Substitutions in a nanobody directed at a Xanthomonadales cupin domain-containing protein

The target is a cupin domain-containing protein from Xanthomonadales.

Target sequence: MAFEGDASEAFAEVAPYRDGAVYVSYYSGSSEWERHPNGDEVVMVLEGTTTVILLGNAGEERFSLVEQELIVIPKGVWHRFEGSDRLKVMTITPQPTEHSLDTPTT

Starting nanobody, the first template: QLQLVESGGGLVQAGGSMRLSCAASGFIFIASMGWHRQAPGKQRELVAKITAGHTYLDDSVKGRFTISRDNTKNTVYLQMNSLKVEDTAVYYCAALEFQWEGSETYWGQGTQVTVSS

This is the structural model for those sequences.
Amino acid sequence: MAFEGDASEAFAEVAPYRDGAVYVSYYSGSSEWERHPNGDEVVMVLEGTTTVILLGNAGEERFSLVEQELIVIPKGVWHRFEGSDRLKVMTITPQPTEHSLDTPTT
Amino acid sequence: QLQLVESGGGLVQAGGSMRLSCAASGFIFIASMGWHRQAPGKQRELVAKITAGHTYLDDSVKGRFTISRDNTKNTVYLQMNSLKVEDTAVYYCAALEFQWEGSETYWGQGTQVTVSS
């Protein structure tokens, strides 16, 4: 069964990669806002669905992802996962990660 | 066999410091690790948690406790400074093991921390 709770708890580091790591998760729910100031993040959906929300200058952009789809999240862009449904996901994530509970202003 | 083994507990005077360790063995991929505590007559409460790139500290311990993790040893640490009598409790290590079938939480046996005035 998919993990239900705070999405940040459900990601496991598989291996280091450059200044970050490859992560995997299997969860349902939503994430906090995050950004990765040191590089772009790859998010690859292995199973299930999610919506990735990117916060741009003109507001939010929303991208629905299903199995076998991916997105590259640009360096420094605030983003969150919303409404993940039995999501099996792999990411290649540069660190550090900055977090926000509230929608960021910049 | 999956095991979490806490160490480092004991008796300490108020204002002192103590470092707890929790070593995980038999786990393949750990998503998060953390510490809970249970004082006499109270419910177990989350004290600190470390995930992939994010840490949490309960408000009652912010500025005094620090959580860290050594991934090469699958070991999590709780550095406890400026200890108060109110910190007296059994401290339990917890780990969330990632599994494609569904992640599971495992608990250690607990280690007693006693802070005397």

All structures and binding outcomes are predictions from modeled complexes of target and binder, not measurements.

In round 1, T51R with F98M in the binder is expected to lower affinity sharply. In the template, T51 in CDR2 rests against target S8 and E9, and F98 in CDR3 covers target strand residues A12, V24 and S25. The variant has no reliable placement, so crowding by arginine and loss of the flat ring are only possible causes.

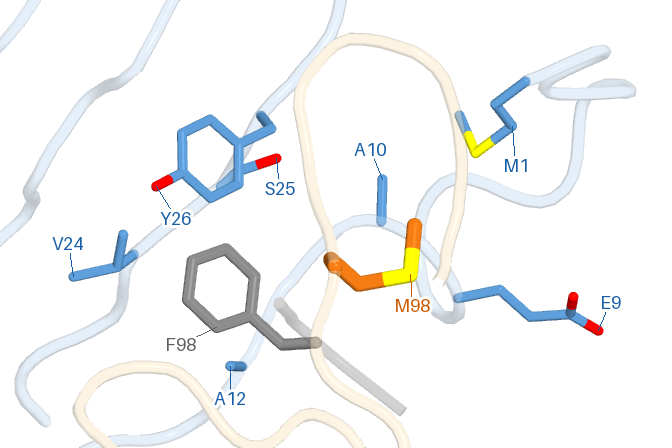
F98M near target A12, V24 and S25, with the old side chain gray, the new one orange and target residues blue. Dashes in these pictures mark polar contacts in a single prediction; the discussion ignores those that don't recur across predictions.

For the H54R and L96V variant of round 2, we would expect much weaker binding than the template's. Binder H54 originally meets target H99, while L96 lies against target F3 and E9. Valine may be too short to reach these partners, but the modeled complex is too uncertain to implicate either substitution.

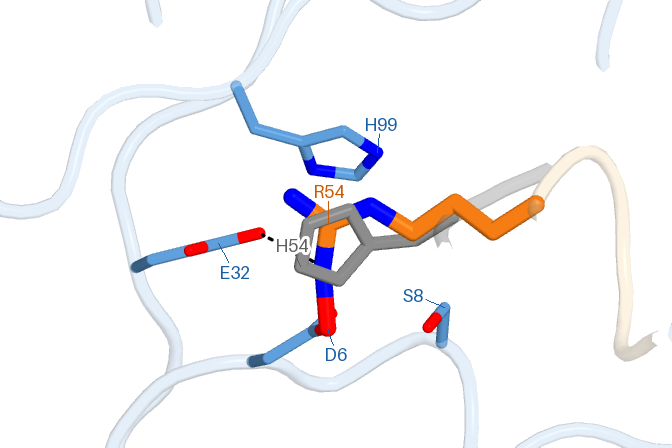
H54R with target D6, S8, E32 and H99.

The I30R and L96I form, in round 3, is predicted to grip the target far less tightly. Template I30 in CDR1 only grazes target A12, and neither new side chain can be located with confidence. Isoleucine retains leucine's size but branches nearer the backbone, which might spoil the fit against target F3.

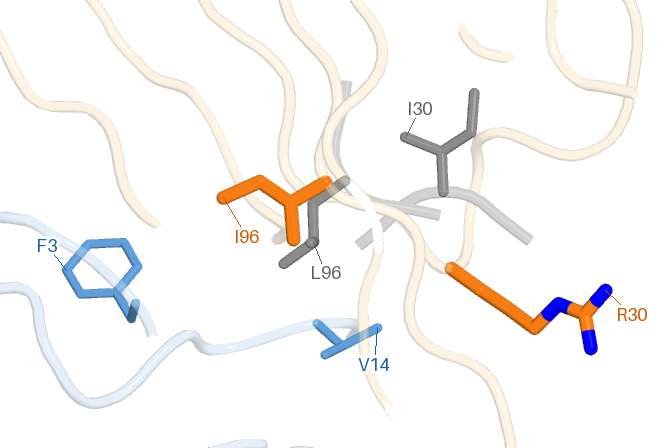
L96I and I30R with target F3 and V14, the old binder superposed on the new pose.

In round 4, F29E with S103A leaves the nanobody a much weaker predicted binder. Template F29 lies on target V14, whereas S103 merely brushes target M1. No dependable pose emerges, though a carboxylate would plausibly be a poor partner for valine.

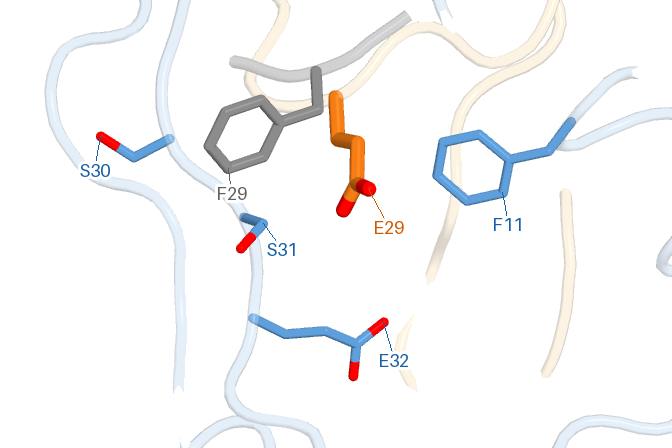
F29E with target F11, S30, S31 and E32, the old binder superposed on the new pose.

For T51N with H54R, round 5, the prediction is better binding. Where threonine simply rested on the target helix, binder N51 hydrogen-bonds to the backbone of target S8, E9 and F11. Binder R54 keeps histidine's contact with target H99, adding salt bridges to target D6 and E32 and hydrogen bonds to S8 and H99. Elsewhere, binder S32 gains a backbone hydrogen bond with target E9. Both new side chains appear to suit this polar, acidic patch, although their contributions cannot be separated. The variant becomes the template.

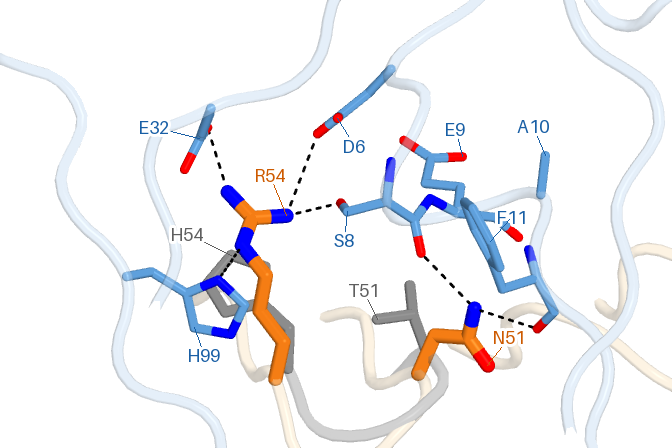
H54R and T51N with target D6, S8, E9, F11, E32 and H99.

In the model for round 6, A31M with N51H appears to leave the nanobody worse at binding. Binder M31 reaches target F3 but gives up alanine's contact with F11. Binder H51 still bonds to the backbone of target S8 and F11, yet both it and binder S32 lose their bonds to target E9, suggesting that the larger residues disturb a close fit.

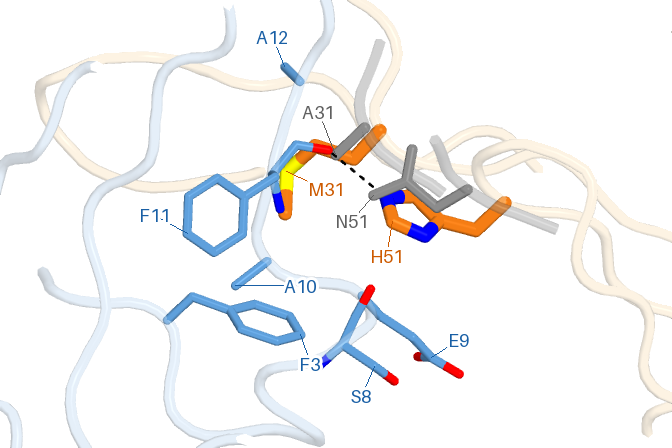
N51H and A31M with target F3 and S8 through A12.

In round 7, Y56K with L57Y is expected to raise affinity. Neither CDR2 position holds a steady target contact before or after, and some bonds elsewhere disappear, including the salt bridge from binder K49 to target D6. The contacts do not explain the gain, although added positive charge may complement the acidic surface. Both substitutions enter the template.

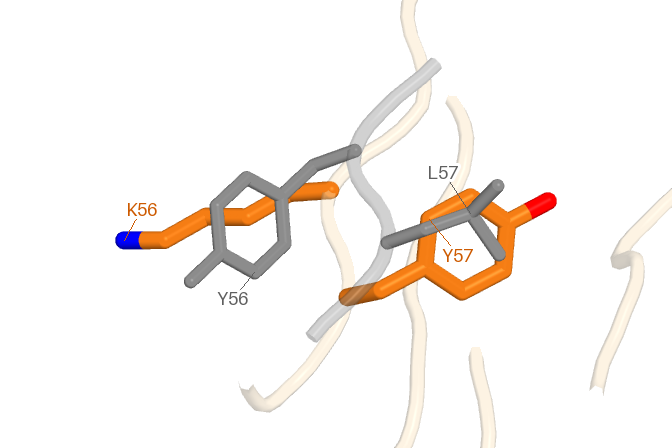
Y56K and L57Y, with no target residue close enough to draw.

For the W100F and E101R variant of round 8, we would expect binding far weaker than the new template's. Binder W100 spreads across target V24, Y26, L46 and K88, whereas phenylalanine makes only a backbone hydrogen bond to K88. Binder R101 also loses the main-chain bond that E101 makes with target M1. The smaller ring probably cannot cover the same strand surface.

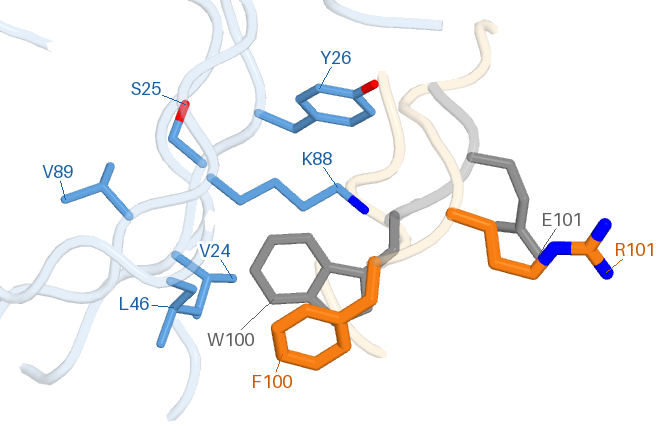
W100F and E101R with target V24, Y26, L46 and K88.

The N51F and W100L form, in round 9, is computed to hold the target much less tightly. Binder F51 touches target S8 and E9 but has no amide with which to bond to their backbone. Binder L100, like phenylalanine before it, exchanges tryptophan's broad packing for a backbone bond to target K88. Either loss could matter.

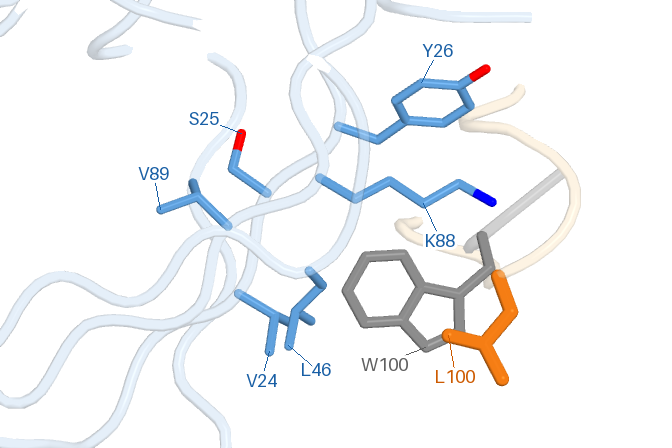
W100L with target V24, Y26, L46 and K88.

In round 10, N51Y with E101R yields a far weaker predicted binder. Tyrosine leans on target S8 and E9 without reproducing asparagine's backbone bonds, and arginine only skims target M1, Y26 and K88. Binder S32 also loses hold of target E9, as it did alongside F51, which suggests that a ring at position 51 displaces neighboring contacts.

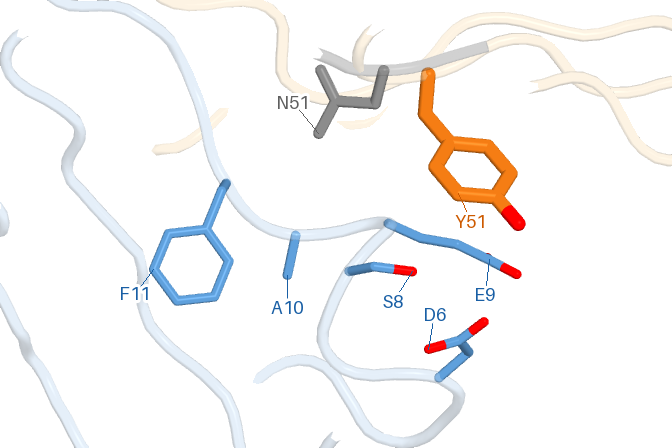
N51Y with target D6 and S8 through F11.

For A31N with E101D, round 11, the forecast is much worse binding. Template A31 sits against target A10 and A12, and E101 bonds to target M1 through its backbone. Aspartate preserves the charge, but without a trustworthy pose the contacts cannot explain the decline.

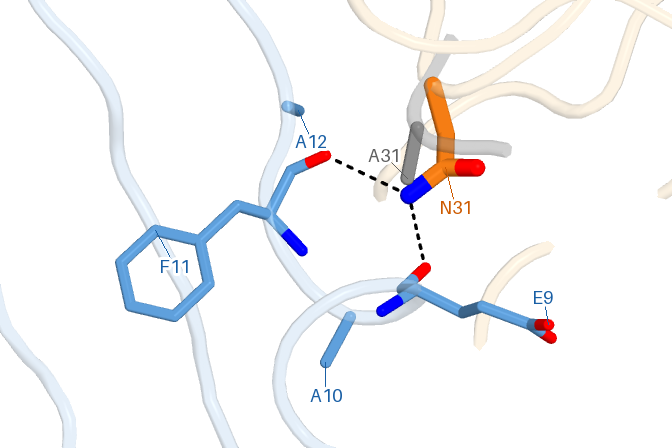
A31N with target E9, A10, F11 and A12.

As modeled in round 12, N51Y with L96V appears to make binding far worse. The variant finds no convincing placement. Tyrosine removes the amide that bonds to the target helix, and valine shortens the side chain that meets target F3, so both substitutions may contribute.

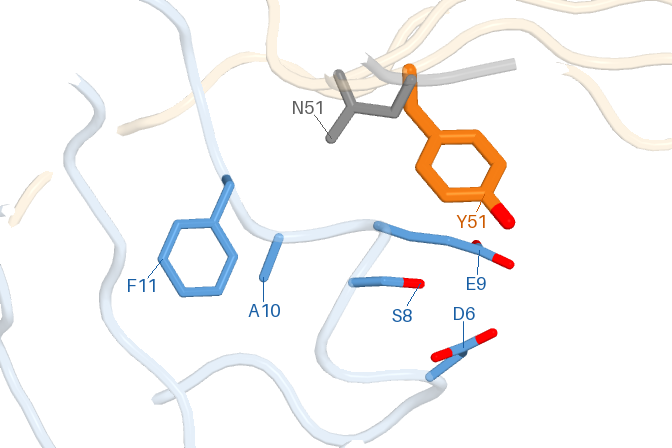
N51Y beside target D6, S8, E9, A10 and F11.

In round 13, A31V with R54N is expected to reduce affinity greatly. Template R54 pairs with target E32 and hydrogen-bonds to target H99, and asparagine has neither its charge nor its reach. Valine adds branching beside target A10 and A12. Both explanations are tentative because the new pose is uncertain.

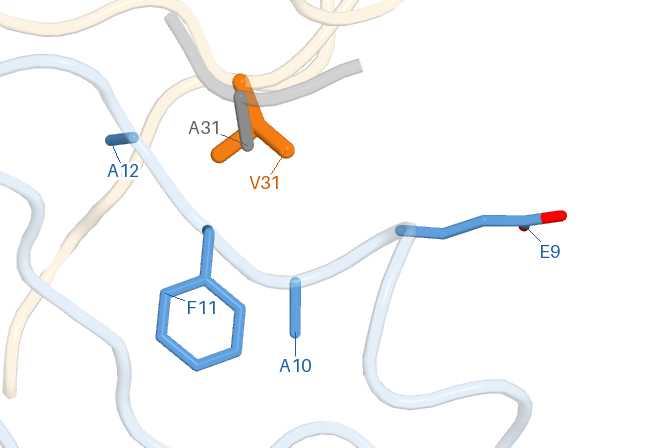
A31V with target E9 through A12.

For the Q99L and E101R variant of round 14, we would expect weaker binding than the template's. Binder position 99 makes only glancing contact with target Y26 before and after, and this time R101 preserves the backbone bond to target M1. These largely unchanged contacts leave the decline unexplained.

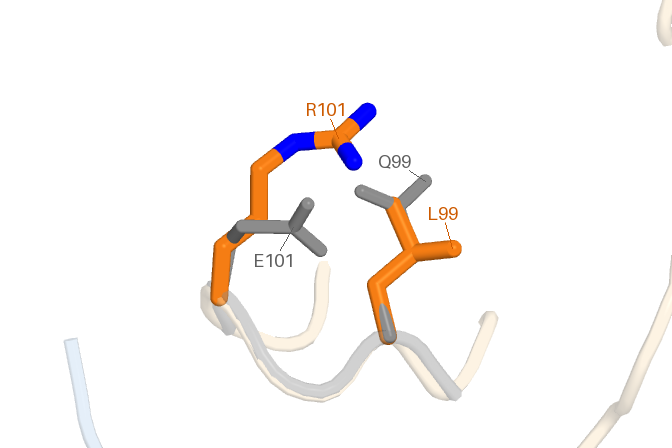
E101R and Q99L, with no target residue close enough to draw.

The L96W and W100V form, in round 15, is predicted to grip far less tightly. Its new contacts cannot be assigned reliably. Tryptophan may overfill leucine's place beside target F3, while valine is probably too small to span target V24, Y26, L46 and K88 as binder W100 does.

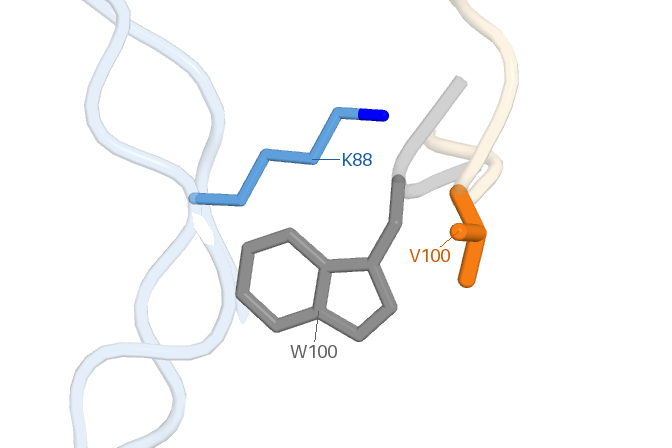
W100V with target K88, the old binder superposed on the new pose.

In round 16, S32N with S103I leaves a much weaker binder in the prediction. Template S32 nestles against target E9 and shares a backbone bond with it, while S103 scarcely reaches target M1. Extra bulk at position 32 is a plausible cause, but no settled pose confirms it.

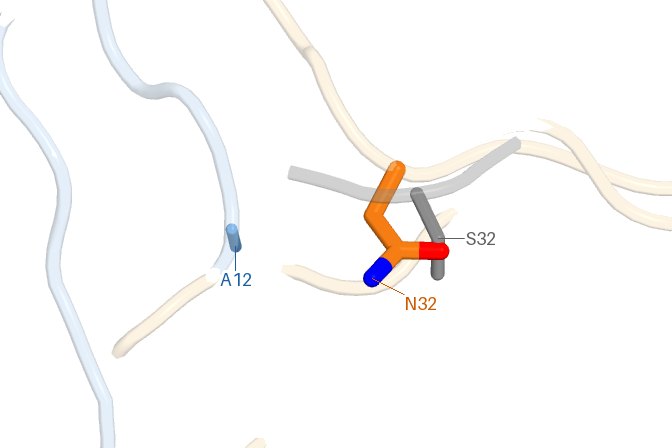
S32N with target A12, the old binder superposed on the new pose.

For A31I with Q99W, round 17, the expectation is far worse binding. Isoleucine adds target F11 to alanine's contacts, and binder W99 stays as marginal to target Y26 as glutamine was. However, binder S32 and K49 both lose packing against target E9, and S32 loses its backbone bond, so the added bulk may cost more than it supplies.

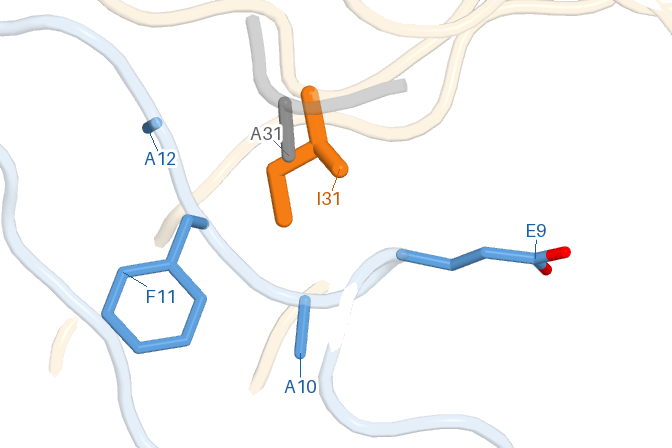
A31I with target E9 through A12.

In the model for round 18, I30N with A31N appears to leave the nanobody better at binding. Whereas I30 hardly met the target, N30 lies against target E13, pairing with it backbone to backbone and adding a further hydrogen bond. Binder N31 retains only a light touch on target A12, while binder F29 extends onto target A12 and E13. Binder S32 and N51 lose their bonds to target E9, so CDR1 seems to trade some hold on the helix for the strand. Since A31N also appeared in round 11, its effect may depend on its partner, and I30N is never tested alone. Both are retained.

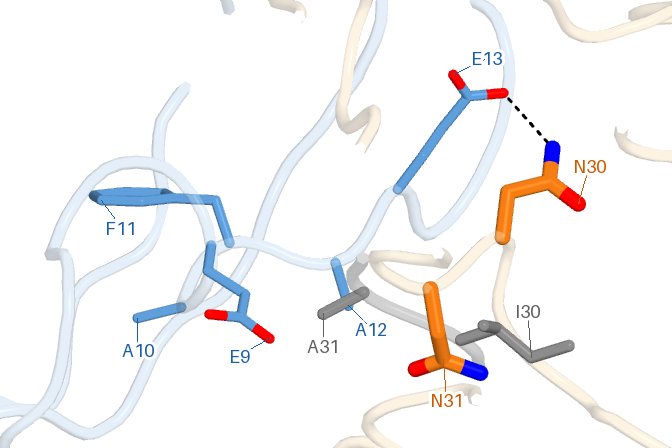
A31N and I30N with target E9 through E13.

This variant is the best overall, with predicted binding far better than the starting nanobody's. It carries I30N, A31N, T51N, H54R, Y56K and L57Y.

Final sequence: QLQLVESGGGLVQAGGSMRLSCAASGFIFNNSMGWHRQAPGKQRELVAKINAGRTKYDDSVKGRFTISRDNTKNTVYLQMNSLKVEDTAVYYCAALEFQWEGSETYWGQGTQVTVSS

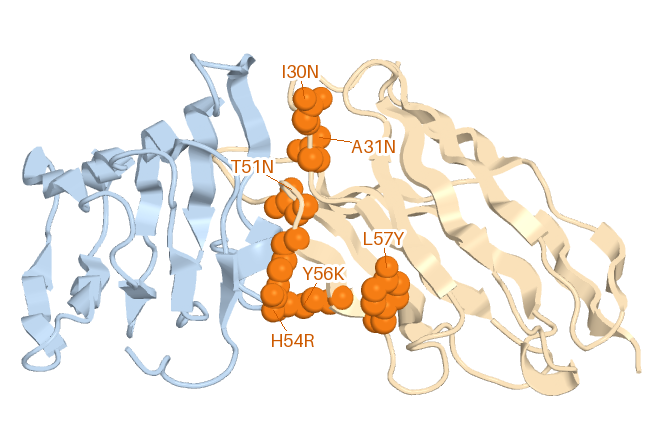
The final complex, with the target pale blue, the binder pale orange and side chains that differ from the start as orange spheres.

Against this target, the predictions favor a hydrophobic CDR3, with leucine at 96 against target F3, phenylalanine at 98 over target A12, V24 and S25, and tryptophan at 100 across target V24, L46 and K88. Glutamate is preferred at 101, although its bond to target M1 uses the backbone. In CDR2 they favor asparagine at 51 to bond with the target backbone, and positive charges facing target D6, E9 and E32. These come from binder K49, R54 and K56, the last of which bridges to target D6 and E32 in the final complex. In CDR1 they favor F29 and N30 along target A12 to V14, with a small serine at 32.

The predictions disfavor variants with rings or arginine at binder position 51, smaller residues at 100, larger hydrophobic residues at 31, or replacements of L96 or E101. Because every substitution is tested in a pair, these preferences are inferences, firmest where several variants agree.